Reshaping a nanobody for a winged helix-turn-helix protein

The target is a winged helix-turn-helix domain-containing protein from Vibrionaceae, or possibly one domain of it: MAWVNYKINSWLLITKENCLFKAGVSYVLEPRITKLLAFLAQHQGIVYNRDELIENVWDGAIVSDQVVTQSIFELRKILKKNGRRVLDHYNP

The starting nanobody, numbered sequentially along its chain, is: QVQLVESGGGPVEAGGSLRLSCAASGRTSSIKLMAWFRQAPGKEREFLSVLVWEDGLSSIADSVKGRFTMSRDPAKITVYLQMNGLKPEDTAVYYCAARARFRIDGPITESDFDDWGQGTQVTVSS

This is the structural model for those sequences.
């Protein structure tokens, strides 16, 4: 399986290593967070609801609302101001 | 072991541009990341940019965002640092570095890199 890395503004997500290089710092991400960020980065400008995120990031698995909410929260912490536009496309 | 040789430094007037090169040789198949750092007199080495060798994607430090760009030529096993809008504050020795693994946790510093070039001097006059 070929891994795809993503450039997000001036940041670099190394998908296979679960690392985000941001402003001279490398953040080690939980694998699900990496997948969520990669999905949102690939589909910028598209608004997704909770069920759409579950289908694409959790592969349709049965997960609690809190799992999805917590994942978005963790991304917001990592991305701060500069990554806000990527996260604005999630609508619970 | 990877050998790295920087070139392209020199004097330049404020507002000018330079392109630095760093040619890699030796065990180049081990290279996962390439980076540029700089060191001004009396200061610690400052991280500028990191590039993933396999796809050429890069990340740049906020201090030089919009002015500096990192790229590569895989045929020449060479990375570049394009520097535009140069300021006297950019005067430093610029270093190329290589790392054989992707993962870094926390701030990206000189201790994260395995192999280093000798550096090339950039001097920006006002």

All structures and changes in binding described here are computed predictions, not measurements.

The first candidate is L33G+G106R. The nanobody's L33, in CDR1, rests against the target's F21, and G106, in CDR3, forms a backbone-to-backbone hydrogen bond with the target's S26. Predicted binding is much weaker, so the starting design remains the reference, the one to beat. No reliable complex emerges. Glycine removes a hydrophobic contact and arginine may crowd the paired backbones, and either could be responsible.

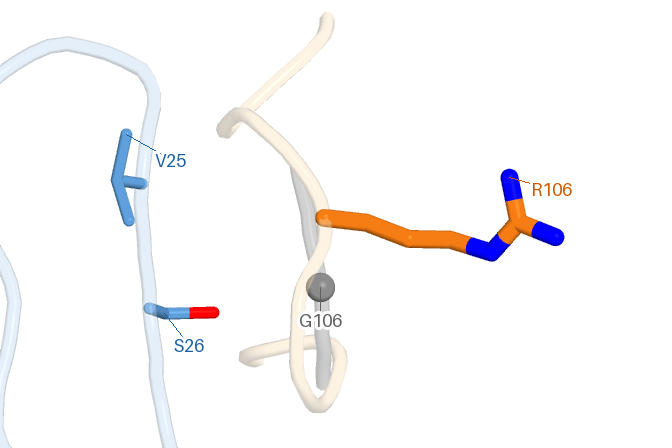
G106R near the target's V25 and S26, with the old side chain in gray, the new one in orange and target residues in blue. Dashes in these pictures mark polar contacts in a single prediction; the discussion ignores those that don't recur across predictions.

Next comes S58T+F102V. In CDR2, S58 hydrogen-bonds through its backbone to the target's K7, while F102 in CDR3 lies against the target's I14, K16 and E17. This candidate scores above the reference and takes its place. T58 keeps the backbone bond, and V102 touches I14, E17 and now F21. The smaller valine may fit this surface more comfortably, but the contacts don't settle it, since several disappear, including the salt bridge from the nanobody's E54 to K16.

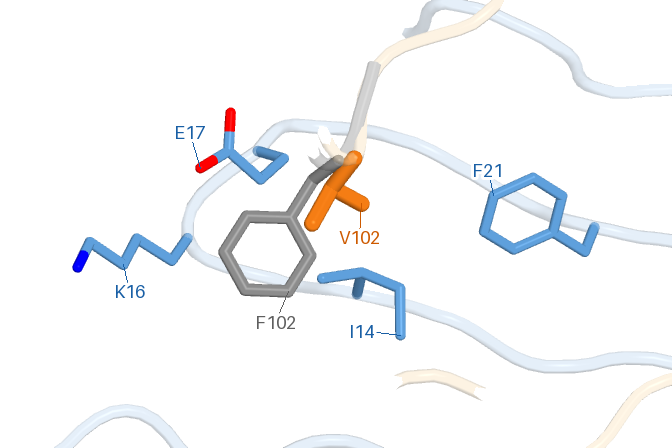
F102V with the target's I14, K16, E17 and F21.

D55Y+R103Q changes a CDR2 aspartate that hydrogen-bonds to the target's N5 and a CDR3 arginine that leans on the target's V28. It ranks higher, and both replacements carry forward. Y55 lies across N5 and I14, while Q103 keeps V28 and adds a hydrogen bond to the backbone of the target's E17. The E54 salt bridge returns, and the nanobody's S59 bonds to the target's backbone at A23. The ring's hydrophobic surface and the amide's new bond could both contribute.

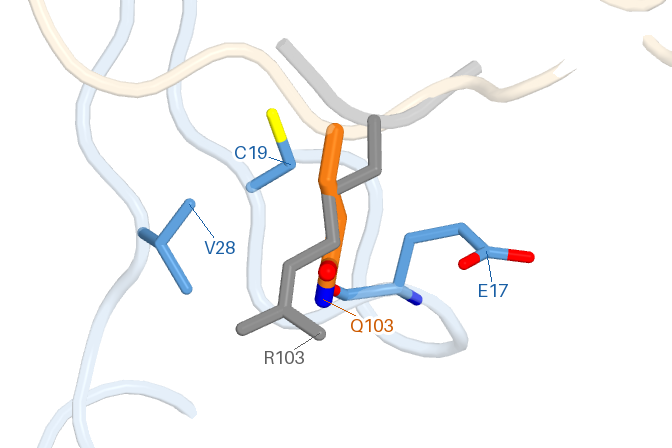
R103Q beside the target's E17, C19 and V28.

D105R+I108H sits entirely in CDR3. D105 touches the target's V28, and I108 covers the target's F21, G24, V25 and S26, with a backbone bond to G24. Predicted binding is stronger, making this the new reference. R105 still touches V28. H108 keeps the G24 bond and most of the packing, and hydrogen-bonds to both the backbone and side chain of S26. Elsewhere, T58 adds a side-chain bond to K7, and the nanobody's I104 loses its backbone bond to S26. A ring that both packs and bonds plausibly suits this strand, though the charge reversal at 105 may help too.

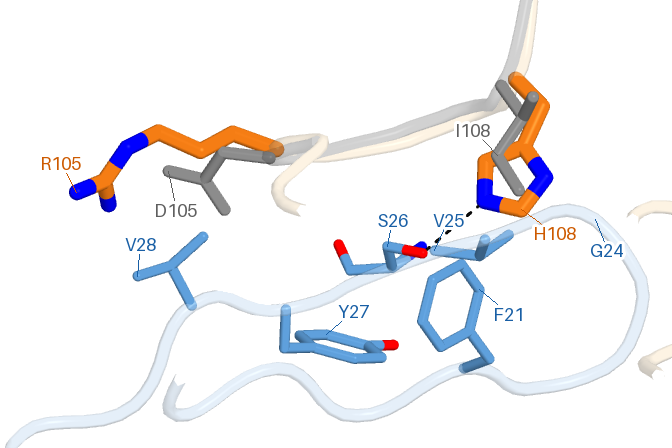
I108H and D105R along the target's F21 and G24 through V28.

In L57Y+S59R, both replacements fall in CDR2, where L57 nestles against the target's N5 and L12 and S59 bonds to the backbone of the target's A23. The candidate scores far below the reference, and the prediction cannot place it with confidence. Both new side chains are larger, so crowding is a possible cause.

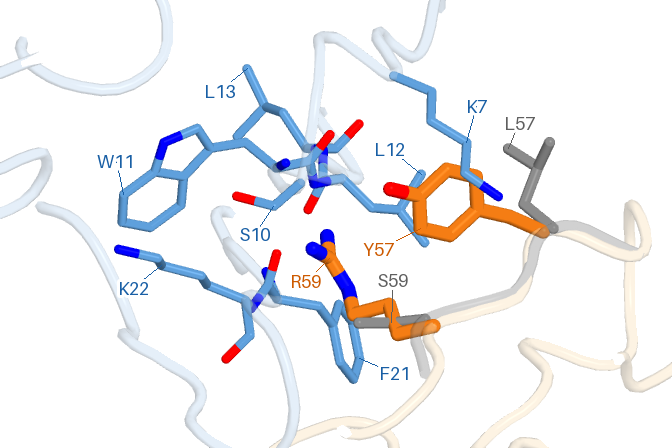
L57Y and S59R, overlaid on the reference pose, near the target's K7, S10, L12 and F21.

L57P+I104A alters the same leucine over the target's N5 and L12, along with the CDR3 isoleucine that rests on the target's S26. It ranks much lower, with no dependable pose. Proline may distort the CDR2 backbone, and alanine offers little packing surface. If position 57 is behind both this result and the previous one, it may need leucine's particular shape.

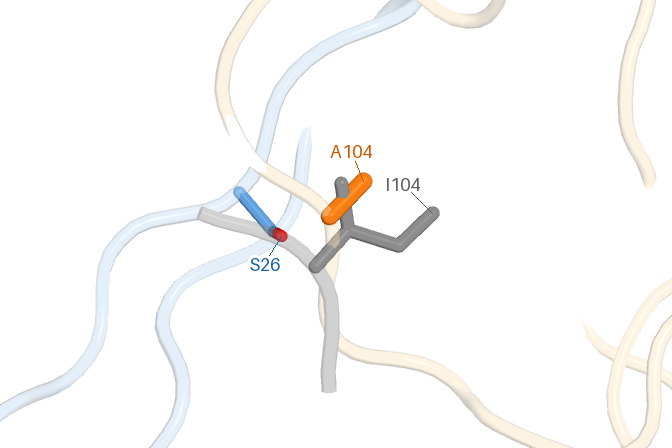
I104A next to the target's S26.

Y55Q+G106F replaces the tyrosine covering the target's N5 and I14 and the glycine paired with the target's S26. Predicted binding is far weaker, and no clear binding mode appears. Glutamine lacks the ring's flat surface, while phenylalanine adds bulk where the two backbones meet. The effects cannot be separated.

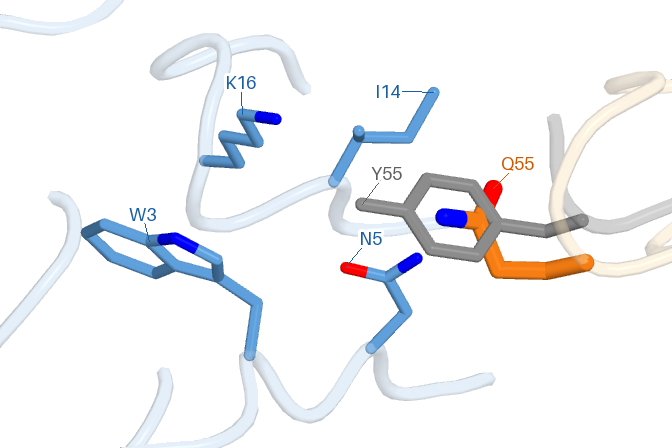
Y55Q among the target's W3, N5, I14 and K16.

Y55H+G106A revisits those contacts, on the target's N5 and I14 and at S26, with a different ring and a single added methyl group. This pair also scores far below the reference and lacks a trustworthy pose. Position 106 may have no room for any side chain, or may need a backbone conformation that favors glycine. Histidine could also be too small and polar to stand in for tyrosine.

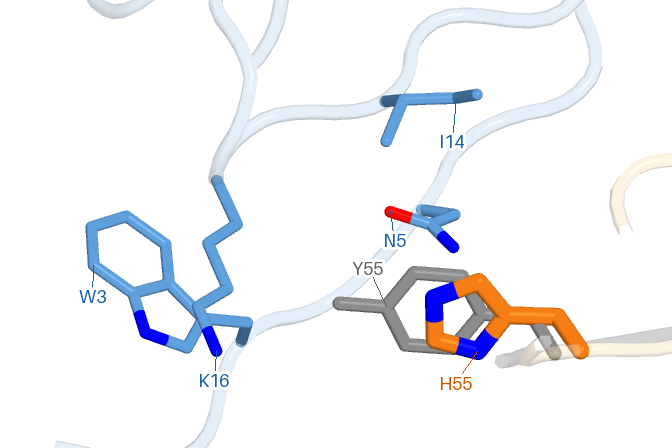
Y55H with the target's W3, N5, I14 and K16.

L33V+L57Y changes two leucines, one on the target's F21 and the other on the target's N5 and L12. The ranking is much lower, with no settled complex to inspect. Valine may be too short to reach F21. Tyrosine at 57 has now fared poorly with two different partners, which casts suspicion on it without isolating it.

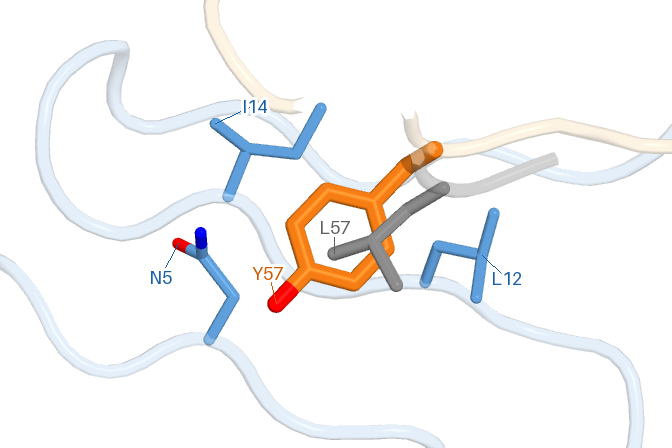
L57Y near the target's N5, L12 and I14.

With L33I+Y55T, the leucine on the target's F21 becomes its isomer, and the tyrosine on the target's N5 and I14 becomes a small alcohol. Predicted binding is much weaker, and the nanobody's placement is uncertain. Threonine probably covers less of I14, and isoleucine, which branches nearer the backbone, may meet F21 differently.

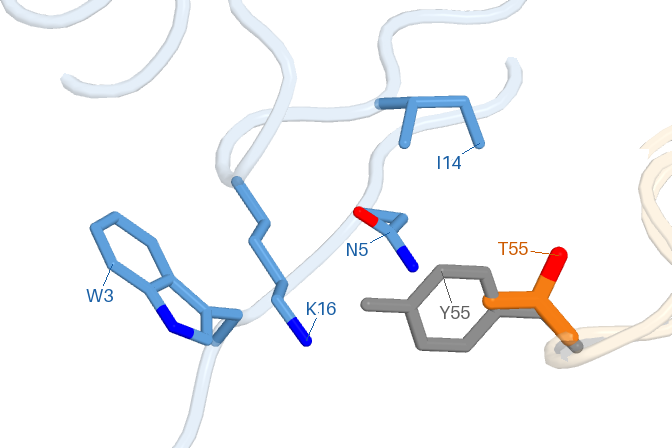
Y55T, overlaid on the reference pose, beside the target's W3, N5, I14 and K16.

V102L+H108I returns to CDR3. In the current reference, V102 touches the target's E17, C19 and F21, while H108 spans the target's F21, G24 and V25 and bonds to G24 and S26. The candidate ranks far lower and yields no credible pose. Isoleucine cannot make histidine's side-chain bonds, yet earlier designs held a pose with it. Leucine's fit at 102, or the combination, may therefore matter as well.

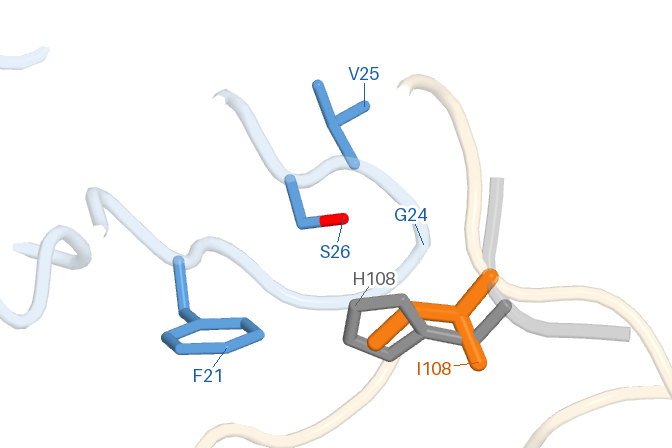
H108I against the target's F21, G24, V25 and S26.

E54Y+Y55W acts on neighbors in CDR2, the glutamate that forms a salt bridge with the target's K16 and the tyrosine on the target's N5 and I14. It scores far below the reference, without a convincing complex. The charge pair is no longer possible, and two large adjacent rings may be hard to accommodate.

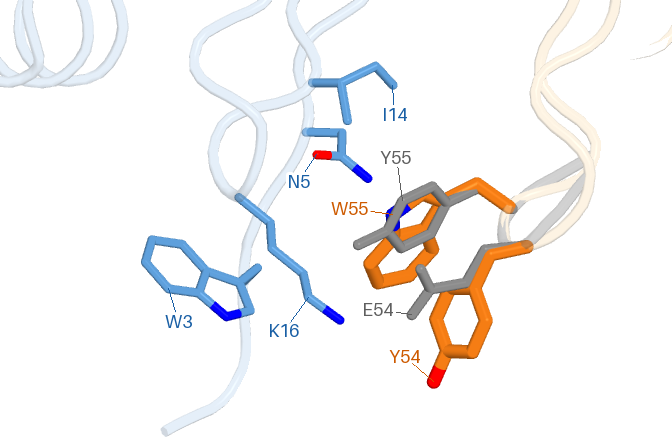
Y55W and E54Y, overlaid on the reference pose, near the target's W3, N5, I14 and K16.

V50P+E54N replaces a CDR2 valine lying against the target's F21 and the glutamate paired with the target's K16. Predicted binding is far weaker, although this time there is a pose to examine. P50 touches F21 and A23, while N54 makes no lasting contact. The nanobody's framework residue F47 shifts from the target's G24 to A23, S59 switches from A23 to S10, and T58 loses its side-chain bond to K7. Proline may be rearranging the strand. The missing salt bridge could add to the cost, though an earlier candidate improved while losing it.

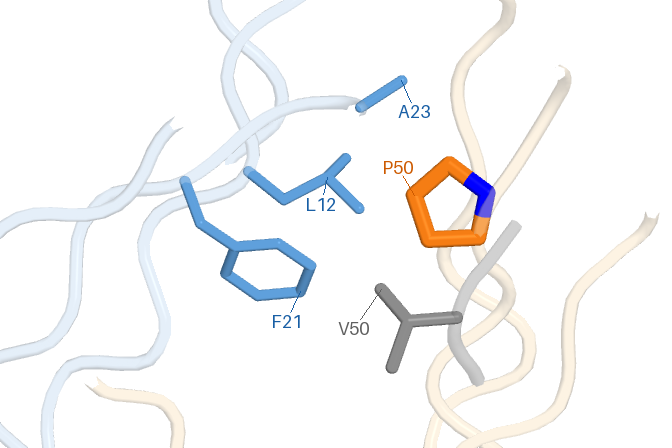
V50P with the target's L12, F21 and A23.

T58S+I104D changes the threonine whose backbone and side chain both bond to the target's K7, plus the isoleucine on the target's S26. It ranks much lower, and its pose is unresolved. Serine retains a hydroxyl and served in the starting design, so the likelier problem is aspartate putting a charge where a hydrophobic side chain packed.

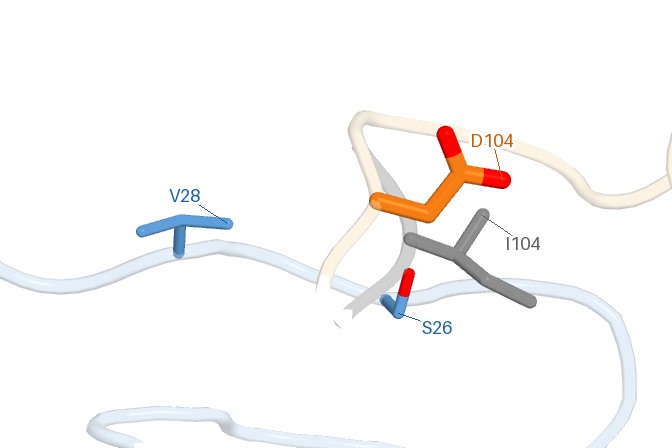
I104D near the target's S26 and V28.

Y55D+I104V restores the original aspartate in place of the tyrosine on the target's N5 and I14, and trims the isoleucine on the target's S26 by one carbon. The score falls far below the reference, with no reliable placement. Aspartate gives up the ring's packing, but it supported a pose earlier, so the shorter side chain at 104 may also count.

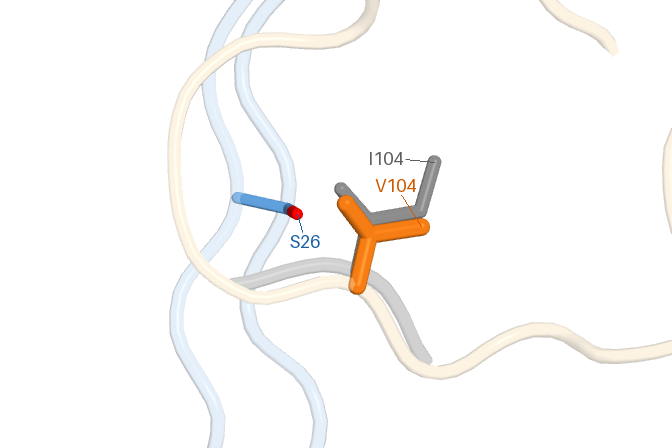
I104V beside the target's S26.

T58A+D112N pairs the threonine bonded to the target's K7 with a CDR3 aspartate that has no persistent target contact. Predicted binding is essentially unchanged, and the reference stays. A58 keeps the backbone bond to K7, and N112 likewise makes no lasting contact. The threonine's hydroxyl therefore looks dispensable, unless the two replacements offset each other.

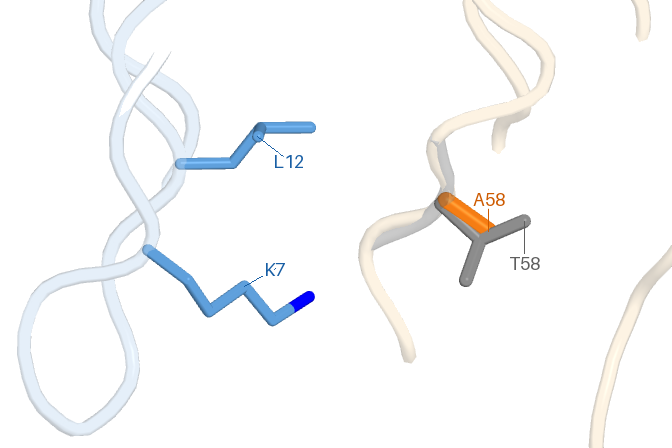
T58A next to the target's K7 and L12.

Y55N+G106R changes the tyrosine over the target's N5 and I14 and the glycine whose backbone pairs with the target's S26. It ranks far lower, with no well-defined complex. Lost ring packing and crowding at 106 would both fit the earlier results, though neither is tested alone.

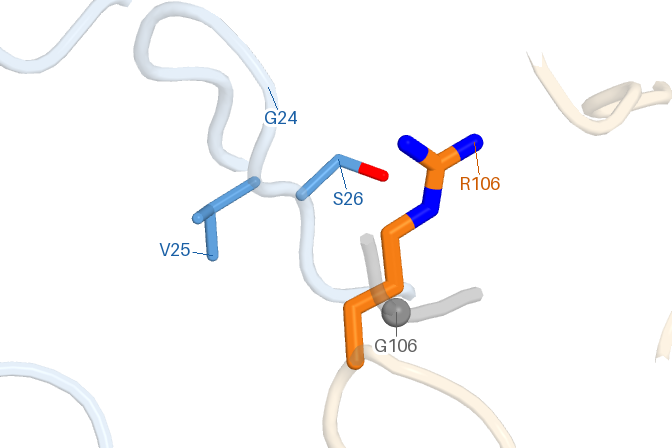
G106R alongside the target's G24, V25 and S26.

The best design overall carries D55Y+S58T+F102V+R103Q+D105R+I108H. Its predicted binding is far stronger than that of the starting nanobody, and its modelled interface is moderately confident. Its sequence is: QVQLVESGGGPVEAGGSLRLSCAASGRTSSIKLMAWFRQAPGKEREFLSVLVWEYGLTSIADSVKGRFTMSRDPAKITVYLQMNGLKPEDTAVYYCAARARVQIRGPHTESDFDDWGQGTQVTVSS

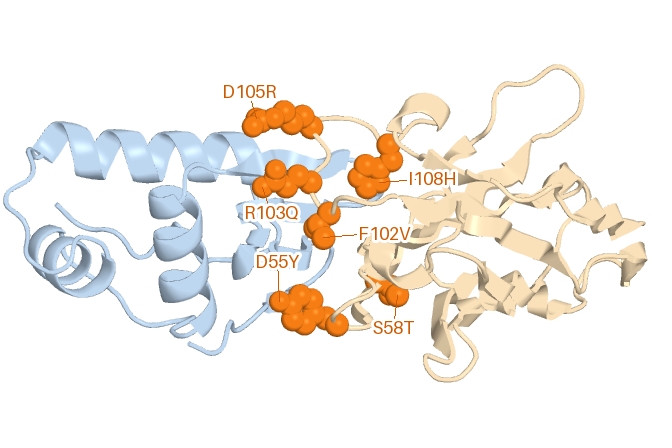
The whole final complex, with the target in pale blue, the nanobody in pale orange and side chains that differ from the start as orange spheres.

Because replacements came in pairs, what the predictions favor is a pattern more than a rule for each position. They favor hydrophobic cover for the target's F21, supplied by the nanobody's L33, V50, V52 and V102. Along the target's G24 to V28, they favor a close-fitting CDR3, with glycine at 106 for backbone pairing, isoleucine at 104, and histidine at 108 to both pack and hydrogen-bond. Glutamine at 103 reaches the backbone of the target's E17, and arginine at 105 lies on V28.

In CDR2, the predictions favor tyrosine at 55 over the target's N5 and I14, leucine at 57 over N5 and L12, an acid at 54 facing K16, and a small polar residue at 59. Position 58 seems to need mainly its backbone bond to K7. They argue against any side chain at 106, proline at 50 or 57, and added bulk at 57 and 59. Even conservative replacements at 33, 55, 102 and 104 appear only in much lower-ranking candidates, so these positions are best left as they stand in the final design.